An arginine on a helix, next to a patch of leucines, marked the binding site on the target, a DUF5130 domain-containing protein from Actinomycetota. A nearby strand completed the site, and the binder was a nanobody. All structures and binding changes were computed, not measured.

Target sequence: MPAGDPSAIASGAVPITDSQRRDLMTIVDKARTLSGFAFAIYVGPLPAGRASALEQHATLRDPAATVLVAVSPAERLLEIVTGANVAVDLDDQSCRLAALSMTTSFAAGDLVGGLREGCAMLAEHARYPRVLHLDEPA

Starting nanobody sequence: EVQLVESGGGLVQPGGSLTLSCAASGSISGIDFMAWYRQAPGKKRELVAGIFSDDILIYMDSVKGRFTISRDNAKNSVYLQMNSLRAEDTAVYYCAAVRLIRNQAVYWGQGTLVTVSS

Residues are numbered sequentially along each chain, not by an antibody scheme. Each design was made from, and compared with, the running best, initially the starting nanobody.

The first design swapped Gln104 to Pro in CDR3, where the glutamine lay against target strand residues Leu77 and Leu78. It was predicted to bind more weakly. No reliable pose emerged; proline, which lacks a backbone NH, may be ill suited to lying alongside a strand.

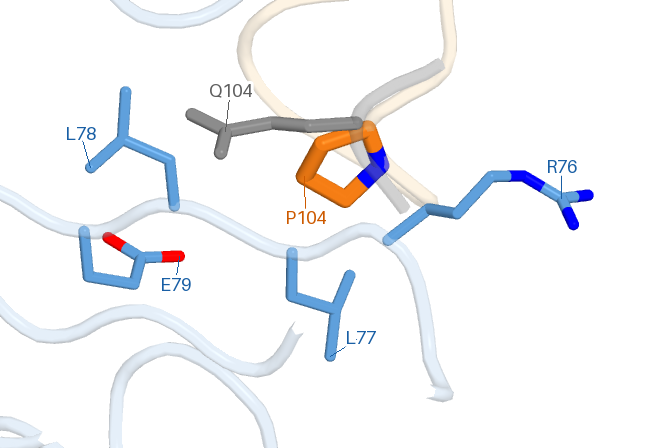
Gln104 to Pro, overlaid on the earlier pose near target Leu77 and Leu78, with the old side chain gray, the new orange and target residues blue. In every panel, a dashed line is a polar contact in that particular model; the text goes by what most predictions agree on, which may be fewer bonds.

In CDR2, Phe52 to Glu replaced a ring that rested on target Arg96. The swap was predicted to diminish binding. The complex could not be modelled confidently, suggesting that a complementary charge was no substitute for aromatic packing against the arginine.

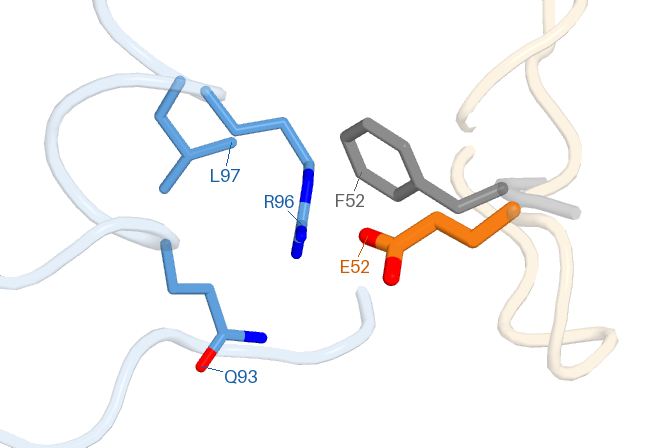
Phe52 to Glu beside target Gln93, Arg96 and Leu97.

The next design paired Asn103 to Val with Val106 to Thr in CDR3. The asparagine grazed target Leu77, and the valine contacted target Ala107. This variant was expected to be a weaker binder. Its placement was uncertain, and neither swap could be blamed individually.

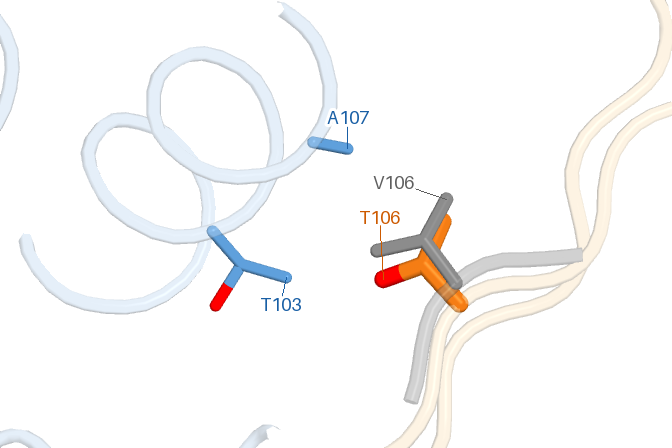
Val106 to Thr, overlaid on the earlier pose near target Thr103 and Ala107.

Phe52 to Thr put a small polar residue in place of the ring against target Arg96. Weaker binding was predicted. There was no dependable pose, and threonine, like glutamate, probably lacked the broad nonpolar face needed to cover the arginine.

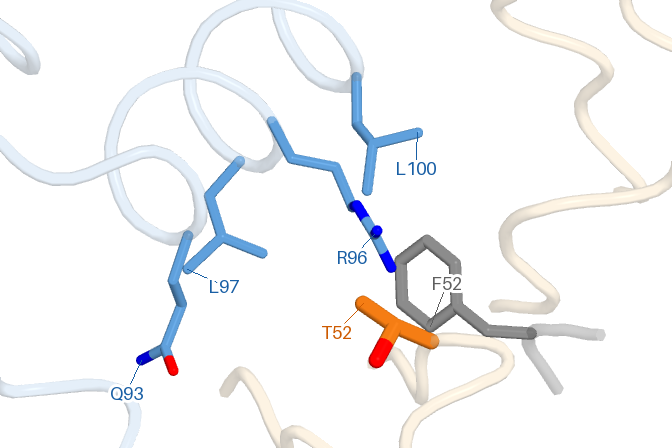
Phe52 to Thr near target Arg96, Leu97 and Leu100.

Asp54 to Tyr in CDR2 came with Leu100 to Tyr in CDR3. The aspartate formed a salt bridge with target Arg96, while the leucine met the target's own Leu100. The design was predicted to bind much more weakly. Its pose was unresolved; the lost charge, the added bulk or both could have been responsible.

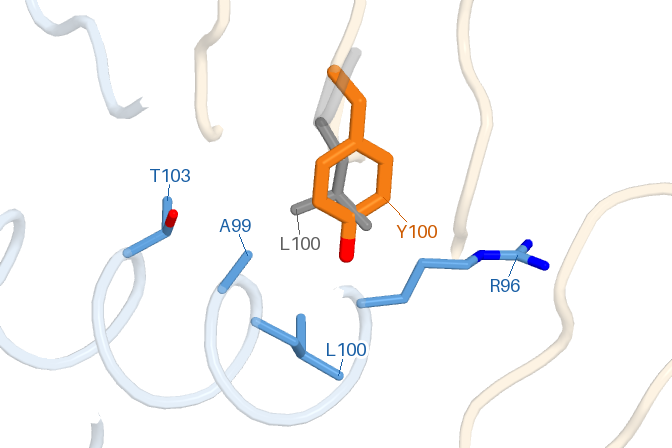
Binder Leu100 to Tyr, overlaid on the earlier pose near target Ala99, Leu100 and Thr103.

Leu100 to Val, made alone, shortened the same CDR3 side chain facing target Leu100. It was predicted to boost binding greatly and became the running best. The valine touched target Ala99 as well as Leu100, and its backbone hydrogen-bonded to target Thr103. Binder Val106 also reached target Thr104. The compact side chain probably let the loop settle closer to the helix.

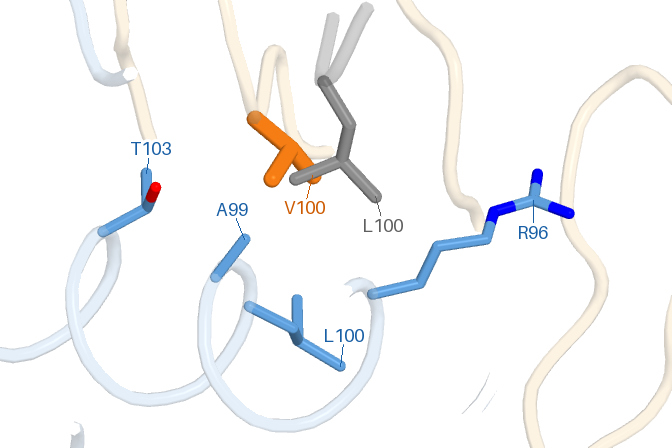
Binder Leu100 to Val beside target Ala99, Leu100 and Thr103.

Arg99 to Thr altered the adjacent CDR3 residue, which only brushed target Thr103. The result was expected to be a far weaker binder. No reliable pose was found, and so slight a contact did not explain the loss.

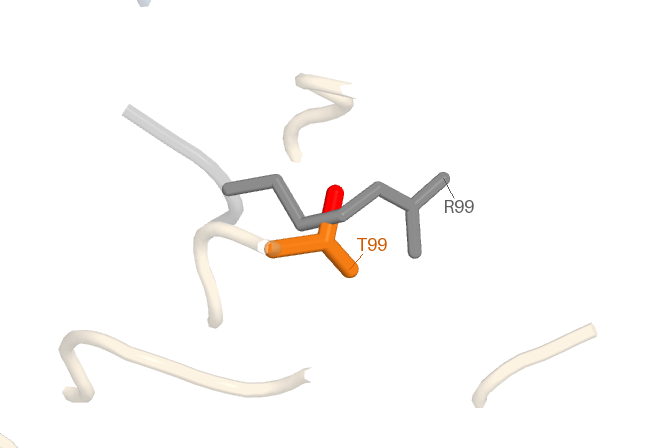
Arg99 to Thr, with no target residue near enough to draw.

Phe52 to Ile and Arg99 to Gln together changed the ring on target Arg96 and the residue skimming target Thr103. The pair was predicted to diminish binding sharply. In a shifted pose, Ile52 touched target Arg96, Leu97 and Leu100, while Gln99 had no consistent partner. Binder Asp32 took over the Arg96 salt bridge from Asp54, and binder Val100 lost its packing against the helix. The new contacts apparently did not compensate, though neither swap was isolated.

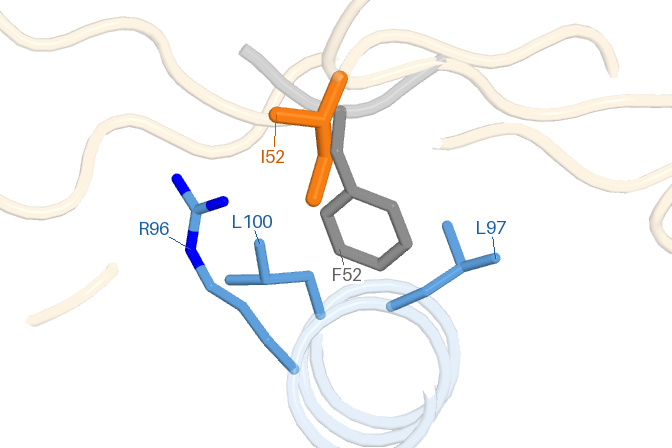
Phe52 to Ile near target Arg96, Leu97 and Leu100, with the old binder overlaid on the new pose.

Ile58 to Leu in CDR2 and Val98 to Lys in CDR3 replaced residues lying against target Leu97 and Leu100, respectively. This design was predicted to bind far more weakly. It could not be placed with confidence. A charge against the leucine patch seemed the likelier cause, although Leu58 may have contributed.

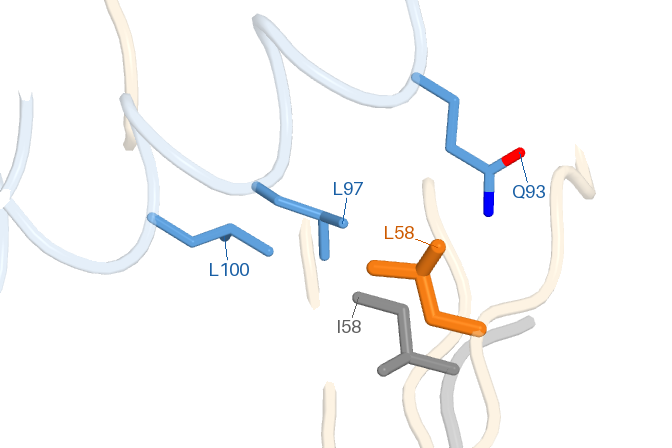
Ile58 to Leu near target Gln93, Leu97 and Leu100.

Another design combined Asp54 to Leu, at the salt bridge to target Arg96, with Val100 to Leu, at the contact with target Ala99, Leu100 and Thr103. A much weaker binder was expected. No trustworthy pose resulted. Leucine had already ranked well below valine at position 100, so the cost of removing the salt bridge remained unclear.

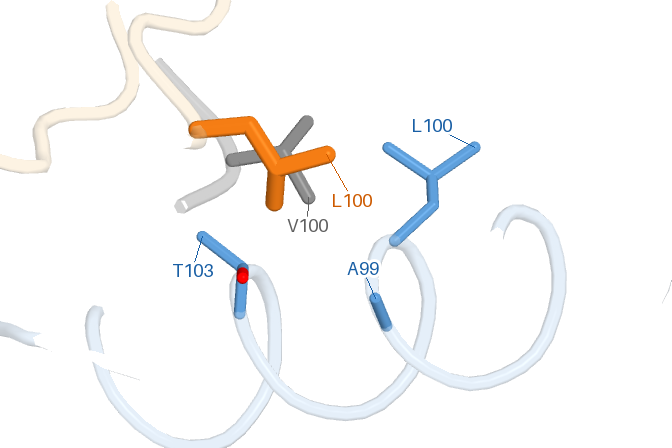
Val100 to Leu, overlaid on the earlier pose near target Ala99, Leu100 and Thr103.

Gln104 to Val changed a residue that now touched target Arg76, Leu77 and Thr103, with a hydrogen bond to Thr103 and a main-chain pairing with Arg76. The swap was predicted to diminish binding severely. The pose was uncertain, but valine, like proline, probably lacked the reach and polar tip to link strand and helix.

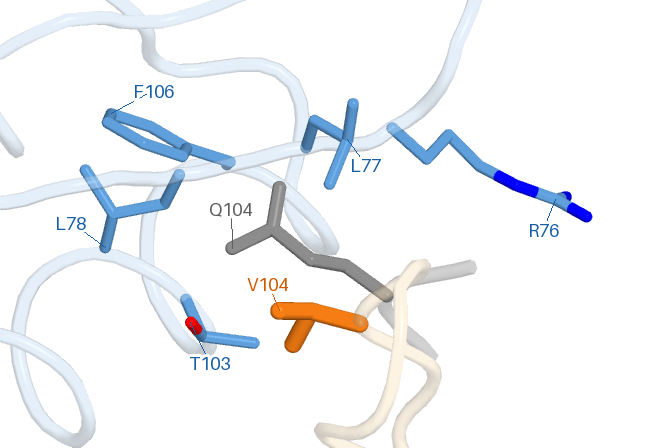
Gln104 to Val, overlaid on the earlier pose near target Arg76, Leu77 and Thr103.

Ile101 to Tyr changed a CDR3 residue whose backbone hydrogen-bonded to that of target Leu78. The design was predicted to bind much more tightly and became the running best. Tyr101 kept that bond and added packing against target Ala99, although binder Val106 lost contact with target Thr104. The larger ring plausibly let one residue engage both strand and helix.

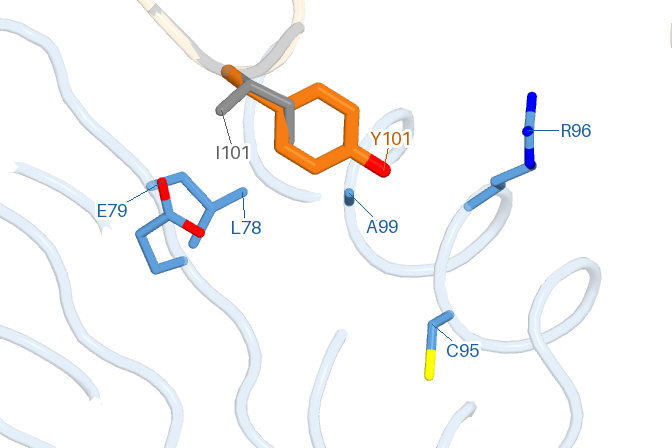
Ile101 to Tyr among target Leu78, Cys95, Arg96 and Ala99.

In CDR2, Ile56 to Val accompanied Ile58 to His; the former isoleucine grazed target Arg96 and the latter rested on target Leu97. Together they were predicted to boost binding, and both were carried forward. Val56 lightly touched target Gln93 and Arg96, His58 stayed on Leu97, and binder Phe52 now reached that leucine too. Closer packing around it may have helped, but neither swap could be credited alone.

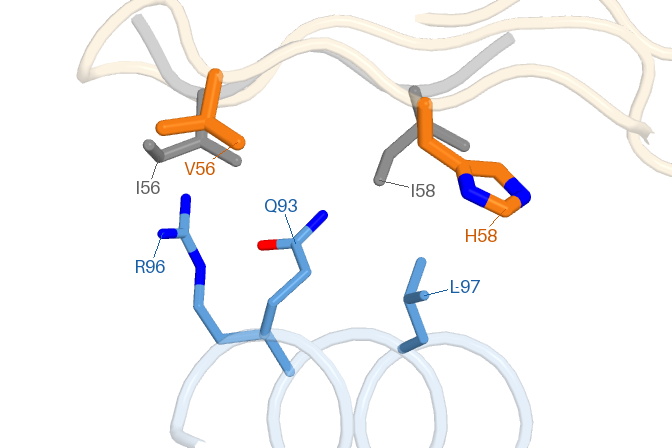
Ile56 to Val and Ile58 to His near target Gln93, Arg96 and Leu97.

Arg99 to Tyr was then combined with Val100 to Leu. The arginine now sat near the similarly charged target Arg76, while the valine contacted target Ala99, Leu100 and Thr103. The combination was predicted to bind more weakly. Tyr99 scarcely reached target Thr103, and the new leucine kept the valine's contacts except Ala99. Binder Gln104 and Val106 gained some packing, but Gln104 lost a hydrogen bond to the backbone of target Leu77. Leucine's poorer fit may have outweighed any relief of charge repulsion.

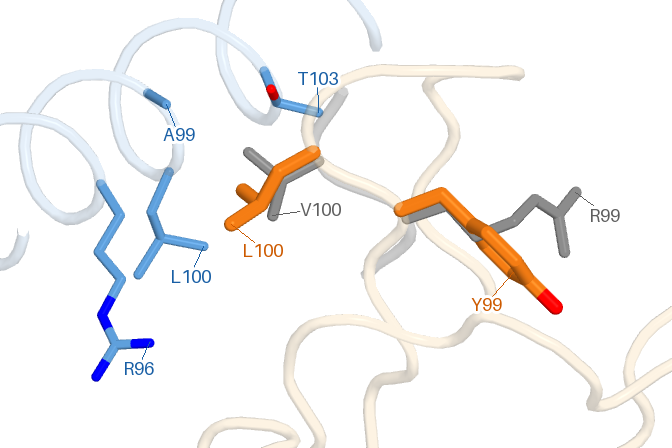
Arg99 to Tyr and Val100 to Leu near target Ala99, Leu100 and Thr103.

Val98 to Gln put an amide where the valine met target Leu100. This design was expected to be a far weaker binder. Gln98 hydrogen-bonded to target Thr104 instead, binder Phe52 traded target Leu97 for Leu100, and binder Gln104 lost its bond to the target Leu77 backbone. As with lysine, a long polar side chain probably suited this nonpolar spot poorly.

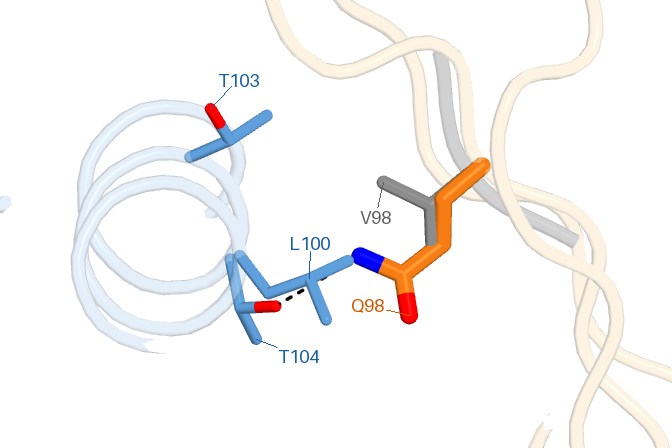
Val98 to Gln beside target Leu100, Thr103 and Thr104.

The best design overall carried Ile56 to Val, Ile58 to His, Leu100 to Val and Ile101 to Tyr. It had a confidently modelled interface and was predicted to bind much more tightly than the starting nanobody.

Final sequence: EVQLVESGGGLVQPGGSLTLSCAASGSISGIDFMAWYRQAPGKKRELVAGIFSDDVLHYMDSVKGRFTISRDNAKNSVYLQMNSLRAEDTAVYYCAAVRVYRNQAVYWGQGTLVTVSS

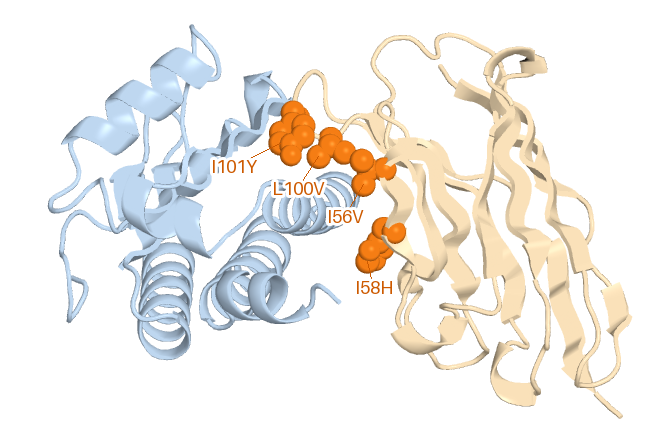
The final complex, with the target pale blue, the binder pale orange and side chains differing from the start as orange spheres.

Overall, the predictions favored a binder that covered the target's helix while pairing CDR3 with its strand. Around target Arg96 and Leu97, they favored an aromatic ring at binder position 52, alongside the Asp54 salt bridge and the combination of Val56 and His58. Around target Ala99 and Leu100, they favored compact nonpolar residues at binder positions 98 and 100 and tyrosine at 101, with Phe33 and Val106 covering more of the helix. The backbones of binder residues 101, 103 and 104 held the strand, and the long polar side chain of Gln104 reached across to target Thr103. The predictions disfavored small polar or acidic residues at binder position 52, long polar ones at 98, larger ones at 100, and proline or valine at 104. Every design replacing binder Arg99 also ranked lower, although its contacts did not show why.